# Editing an antibody Fv against a bacterial tail assembly chaperone

Target, a bacterial tail assembly chaperone: MEKILYIDGKPVKLKSTGAFMLRYKQQFHRDALKDLYKLQEAVEEETNEETGETVQIIKDIEALNLEIFFDMIWTLAKTANPQIPPAMEWLDTFDEFPLEEILPEALKLIMASMGSTVESKKK

Starting Fv, with VH and VL each numbered sequentially: VH: QVQLQQSGAELARPGASVKLSCKASGYISEELLINWVKQRTGQGLEWIGEILVEYDLSYYNEKFKGKATLTADKSSSTAYMQLSSLTSEDSAVYFCTRIDGLGIGSDRPLEYWGQGTLVTVSA VL: QAVVTQESALTTSPGETVTLTCRSSTGAVTTSNKANWVQEKPDHLFTGLIGGTSNRFPGVPARFSGSLIGDKAALTITGAQTEDEAIYFCALWYSRRFVFGGGTKLTVL

All structures and binding outcomes described here were computed, not measured.

1. The first design was VH L33F + VL R96V. VH L33 had only grazed the target's Y37, while VL R96 lay against the target's Q40. It ranked far lower than the starting Fv, which remained the incumbent. No reliable binding mode emerged, so the cost of a bulkier VH side chain could not be separated from that of losing the arginine.

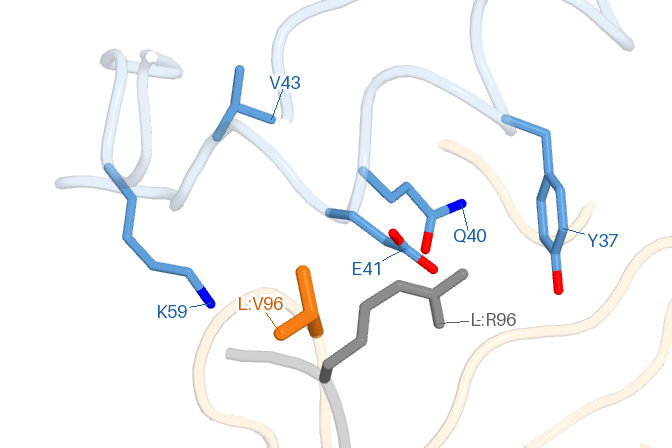
VL R96V near target Y37, Q40 and E41, with the old side chain gray, the new one orange and target residues blue. Here and below, any dashes link polar atoms that lie close in one sampled model; the text counts only contacts that most of the models share.

2. VL S95Y replaced a CDR-L3 serine that hydrogen-bonded to target E44 and touched K59. The modelled interface improved, and this design became the incumbent. The tyrosine hydrogen-bonded to the backbone of target E41 and rested against V43, E44 and K59. Its advantage was probably reach: the ring covered more surface while still offering a hydroxyl to the main chain.

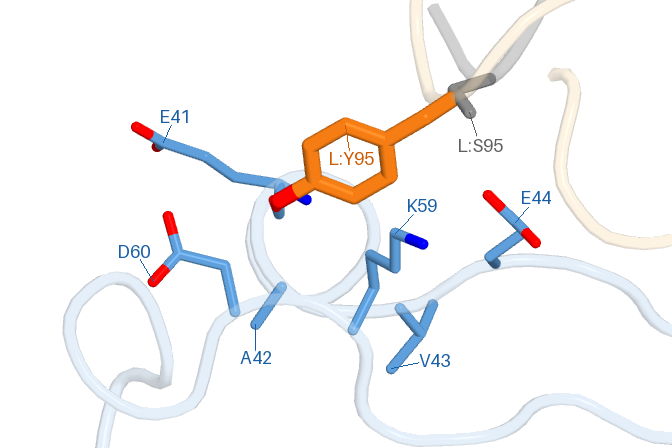
VL S95Y with target E41, V43, E44 and K59.

3. In VH E50Q + VH S58D + VH R108L, the old glutamate had hydrogen-bonded to target Y37, the serine had brushed the same residue, and the arginine had hydrogen-bonded to target Q40. Predicted binding was much weaker than the incumbent's. The complex could not be modelled with confidence. Disturbing the bonds to Y37 and Q40 together was a plausible cause, though no edit was isolated.

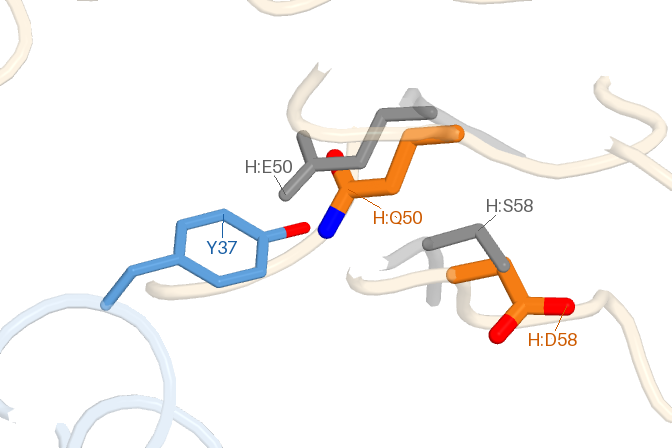
VH E50Q and VH S58D beside target Y37, with the variant laid onto the earlier pose.

4. Next came VH E50T + VL S32Q + VL R96S. These positions had supplied, respectively, a hydrogen bond to target Y37, hydrogen bonding to the side chain and backbone of T47, and packing against Q40. The design ranked far below the incumbent and had no convincing placement on the target. Threonine and serine may have been too short to reach the old partners, or glutamine too long for its site.

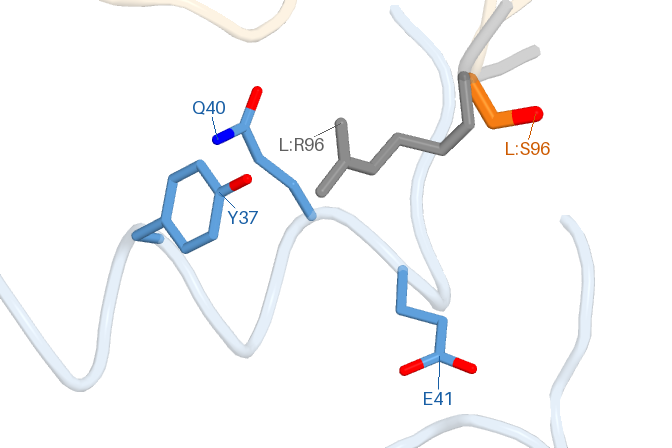
VL R96S superposed on the earlier pose, with target Y37, Q40 and E41.

5. VH L52V + VL S32H + VL Y95M changed a CDR-H2 leucine lying on target Y37, the CDR-L1 serine bonded to T47, and the tyrosine bonded to the E41 backbone. The modelled interface deteriorated sharply. With the pose uncertain, there were no new contacts to read. Methionine lacks the tyrosine's hydroxyl, but any of the edits could have been responsible.

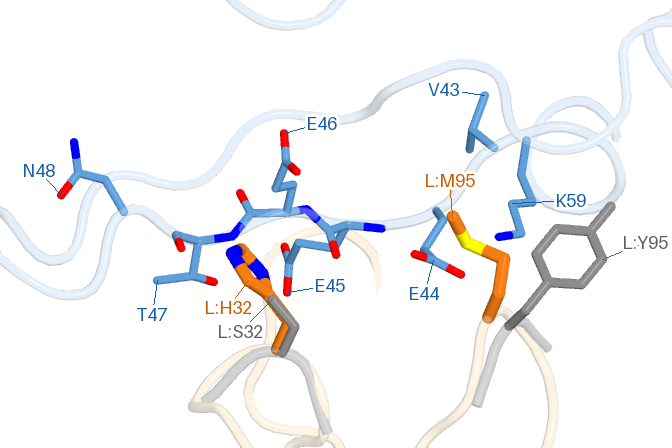
VL Y95M and VL S32H laid onto the earlier pose, alongside target V43 to N48 and K59.

6. VH S106T + VL T31N altered a CDR-H3 serine in marginal contact with target E45 and a CDR-L1 threonine hydrogen-bonded to target E49. Predicted binding was stronger, and both edits passed into the incumbent. VL N31 touched target T47 and bonded to E49 through both its side chain and its backbone. VH T106 still only skimmed E45, although the neighbouring VH G105 backbone gained a hydrogen bond to it. The asparagine looked the likelier contributor, but neither edit was tested alone.

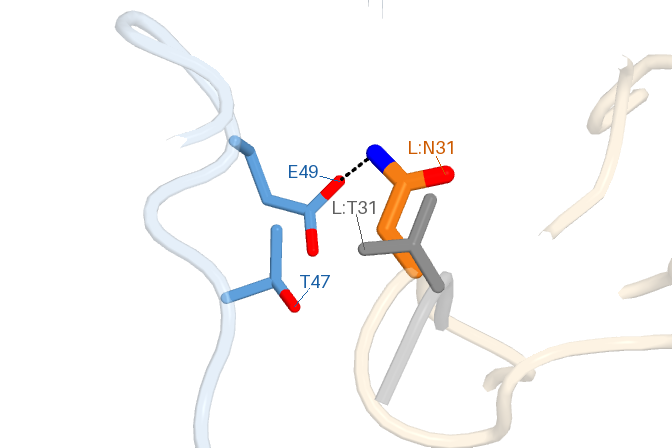
VL T31N with target T47 and E49.

7. VH G103F put an aromatic ring on a CDR-H3 glycine that had made only glancing contact with target Q40 and E45. This design ranked lower than the incumbent. The ring settled against target L33, L36, Y37 and Q40, but the Fv shifted. VH L57, VH Y59 and VH L102 lost their contacts with target K38, E41 and L33, respectively, and VH E31 came against L33. The largely hydrophobic helical patch suited phenylalanine chemically, so the rearrangement may have cost more than the ring gained.

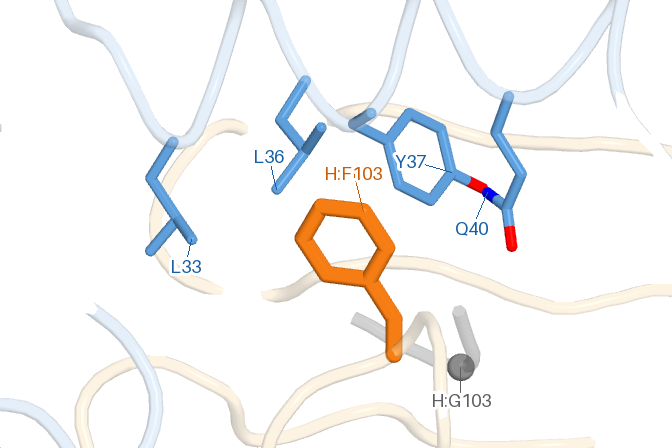
VH G103F with target L33, L36, Y37 and Q40.

8. VH D107P changed a CDR-H3 aspartate that had no persistent contact with the target. Predicted binding weakened. The proline found no partner either, while VH I104 lost its packing against target L36 and VH Y59 came away from E41. The effect was presumably indirect, with proline restricting the backbone of a loop whose other residues met the target.

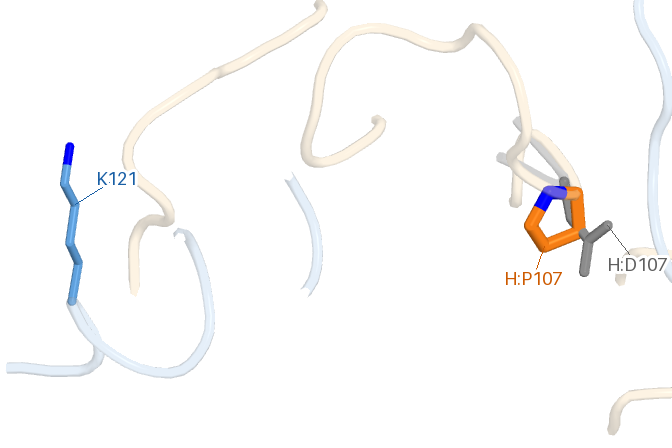
VH D107P with target K121.

9. VL S32H + VL S54I + VL Y95I replaced the serine bonded to the target's T47 backbone, a CDR-L2 serine without a regular partner, and the tyrosine spanning target E41, V43, E44 and K59. The result ranked far lower, with no trustworthy docked arrangement. As in design 5, VL S32 and VL Y95 had changed together, which cast suspicion on them without distinguishing between them.

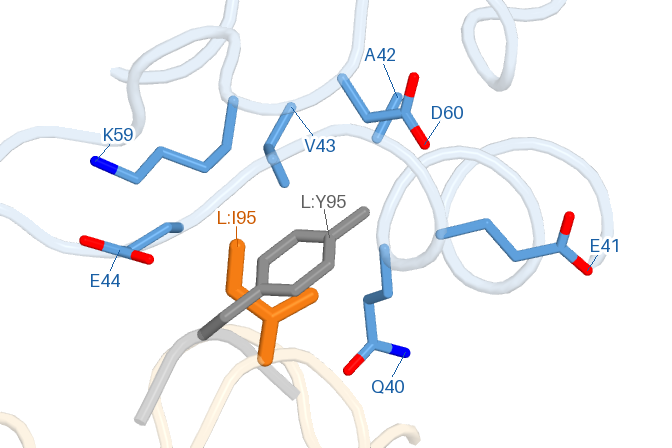
VL Y95I with target Q40 to E44, K59 and D60.

10. VL S32D changed only the serine that hydrogen-bonded to the backbone of target T47. Predicted binding was far weaker. The aspartate kept that bond and even added one to the T47 side chain, but it placed a negative charge close to target E45. VH G105 lost its bond to E45, and VL N31 lost its T47 contact and its backbone bond to E49. Repulsion from this acidic strand probably outweighed the added hydrogen bonding.

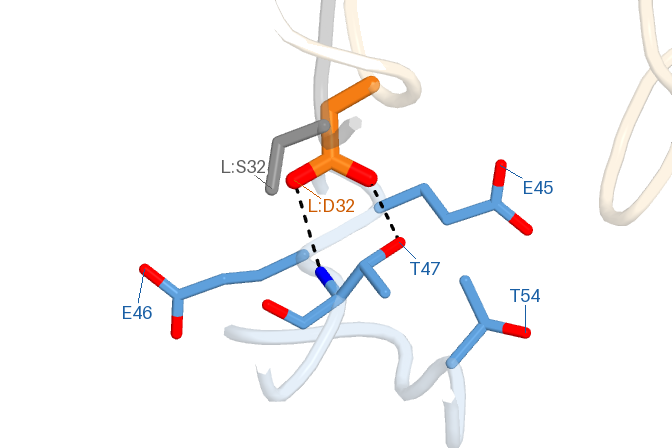
VL S32D with target E45, E46, T47 and T54.

11. VH E50W + VL N31H substituted rings for the glutamate that bonded to and lay against target Y37 and the asparagine that engaged target T47 and E49. The modelled interface deteriorated severely, leaving no well-defined pose. Tryptophan may have crowded Y37. Every replacement of VH E50 had now accompanied a large drop, though always alongside other edits.

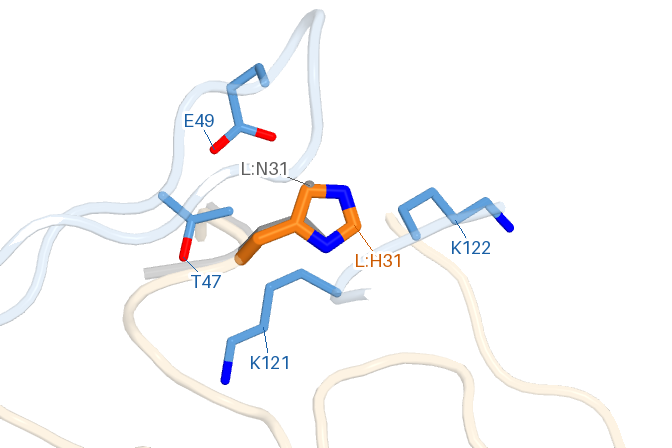
VL N31H overlaid on the earlier pose, with target T47, E49, K121 and K122.

12. VH G103F + VH D107E + VL T30R involved lightly engaged positions. The glycine grazed target Q40 and E45, the aspartate had no lasting contact, and the threonine just reached target E49. The design ranked about level with the incumbent and was not carried forward. VH F103 again covered target L33, L36, Y37 and Q40, and VL R30 formed a salt bridge with E49. The Fv moved, taking VH L102 from target L33 and Q40 to M111 and M114. Compared with design 7, the accompanying edits appeared to offset the cost of the ring, perhaps through the salt bridge.

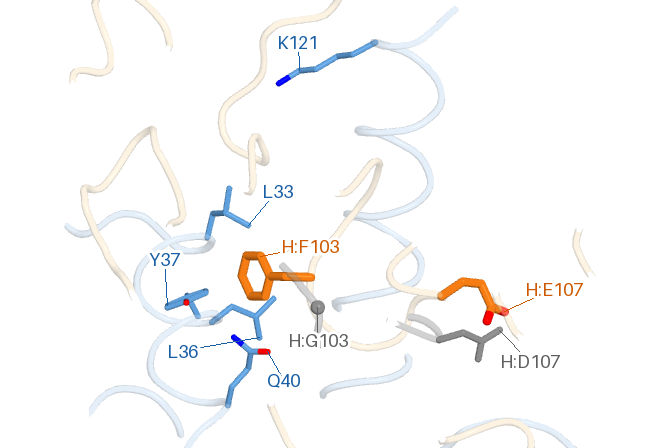
VH G103F and VH D107E with target L33, L36, Y37, Q40 and K121.

13. In VH E31A + VH I99V + VH G103F, the CDR-H1 glutamate had lightly touched target L33, the isoleucine had no stable target contact, and the glycine had grazed Q40 and E45. The design ranked higher and became the incumbent. VH F103 occupied the same helical patch, and the pose again shifted. VH A31 now touched target V118, VH E30 formed a salt bridge with K121, and VH L102 left L33 for M111 and G115. VH Y55 lost its bond to target D31, and VH Y59 its contact with E41. Since the ring alone had ranked lower, its context mattered. A small, neutral residue at VH 31 may have let CDR-H1 approach the target's C-terminal helix, although a contribution from VH I99V could not be excluded.

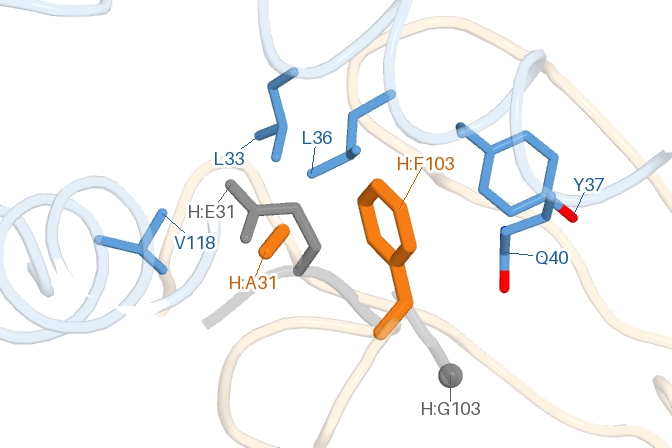
VH G103F and VH E31A with target L33, L36, Y37, Q40 and V118.

14. VH F103H exchanged the ring lying on target L33, L36, Y37 and Q40 for a smaller, polar one. Predicted binding became much weaker. Histidine kept only a faint contact with Q40, and the contacts of VH E30, VH A31 and VH L102 with target K121, V118 and G115 disappeared. In this background phenylalanine seemed to anchor the whole arrangement, probably because the target's leucines favored a nonpolar partner.

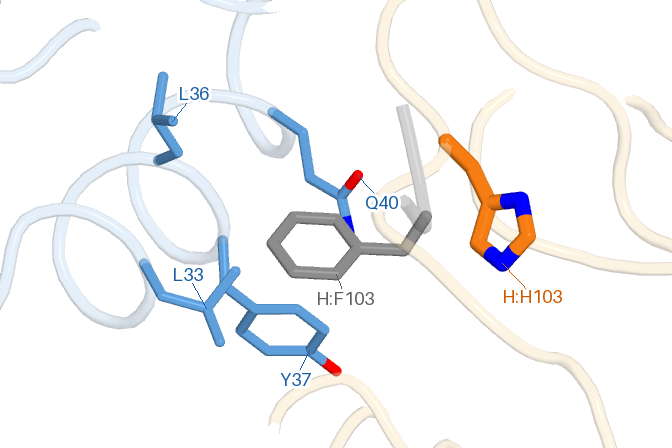
VH F103H with target L33, L36, Y37 and Q40.

15. VL T30R + VL N33H changed a threonine that now rested on target T47 and an asparagine with no consistent target contact. Predicted binding was essentially unchanged, and the incumbent stayed. VL R30 kept the T47 contact and formed a salt bridge with E49, while VL H33 remained unengaged. VL S32 gained contact with target E46 but lost its bond to the T47 backbone. The gains and the loss may simply have cancelled.

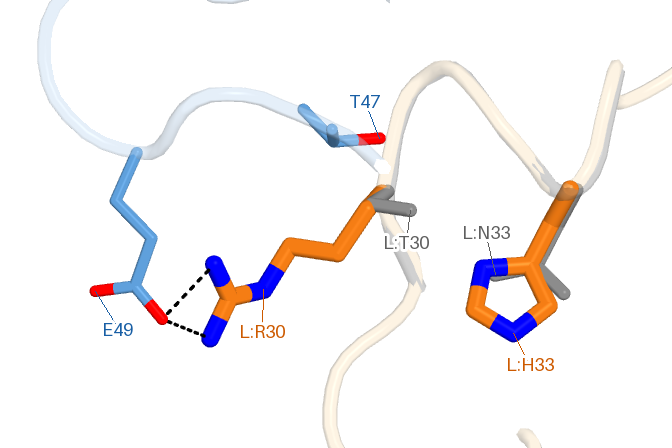
VL T30R and VL N33H with target T47 and E49.

16. VL Y95P replaced the tyrosine that bonded to the target's E41 backbone and leaned on K59. The modelled interface deteriorated. Proline touched target E44 instead, and VL R96 lost its hydrogen bond to Y37. A new salt bridge from VH D100 to target K122 and renewed contact between VH Y59 and E41 did not compensate. Proline could not reproduce the tyrosine's bond and may also have reshaped CDR-L3.

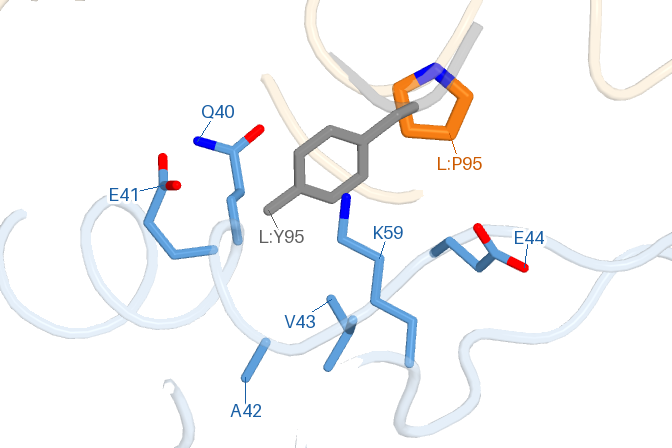
VL Y95P with target Q40 to E44 and K59.

17. VH I104K + VH G105F altered an isoleucine nestled among target L36, Q40, Q56 and M111 and a glycine that skimmed E45, Q56 and M111. This design ranked far lower than the incumbent. In a shifted pose, the lysine scarcely reached target T117 and the phenylalanine lay on Y37. CDR-H1 lost its contacts with target V118 and K121, and VH L102 left L36. A charge was probably unwelcome in the isoleucine's largely nonpolar site, though the added bulk next door could also have displaced the loop.

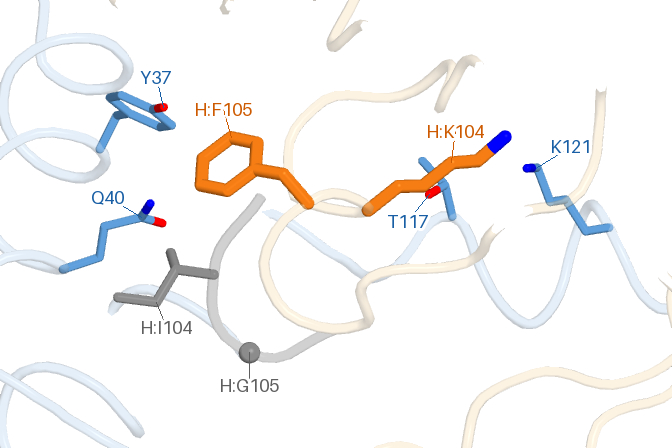
VH I104K and VH G105F with target Y37, Q40, T117 and K121, the old binder laid onto the new pose.

Design 13 was the best overall. It carried VH E31A + VH I99V + VH G103F + VH S106T + VL T31N + VL S95Y, ranked far higher than the starting Fv, and had a confidently predicted interface.

Its sequence: VH: QVQLQQSGAELARPGASVKLSCKASGYISEALLINWVKQRTGQGLEWIGEILVEYDLSYYNEKFKGKATLTADKSSSTAYMQLSSLTSEDSAVYFCTRVDGLFIGTDRPLEYWGQGTLVTVSA VL: QAVVTQESALTTSPGETVTLTCRSSTGAVTNSNKANWVQEKPDHLFTGLIGGTSNRFPGVPARFSGSLIGDKAALTITGAQTEDEAIYFCALWYYRRFVFGGGTKLTVL

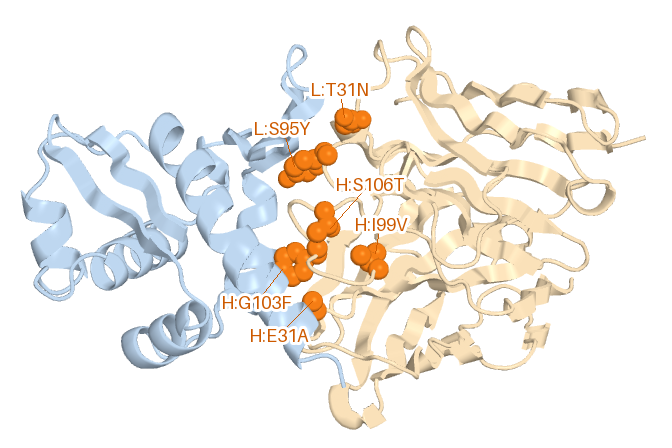
The final complex, with the target pale blue, the binder pale orange and side chains that differ from the start as orange spheres.

The predictions favored a hydrophobic CDR-H3 against the target's helices: VH F103 on L33, L36, Y37 and Q40, flanked by VH L102 and VH I104 on L36 and M111. The phenylalanine gave a net gain only together with VH A31 and VH V99, in a pose that brought CDR-H1 against target V118, K121 and K122. Around this core, VH L52, VH Y55 and VH L57 covered the target from D31 to K38. Polar side chains completed it, with VH E50 and VL R96 hydrogen-bonding to target Y37 and VH R108 to Q40, although these were only ever replaced in combination with other edits.

Along the target's acidic stretch from E41 to E49, the predictions favored neutral side chains able to bond to its backbone: tyrosine at VL 95 for E41 and serine at VL 32 for T47. Nearby, VL N31 reached the backbone of target G52 and VL K34 paired with E45, while adding a positive charge at VL 30 brought no clear gain. The predictions argued against a negative charge at VL 32, histidine at VH 103, and proline at VH 107 or VL 95. Less certainly, they also disfavored charge or bulk at VH 104 and VH 105, and removing the polar partners of target Y37 and Q40.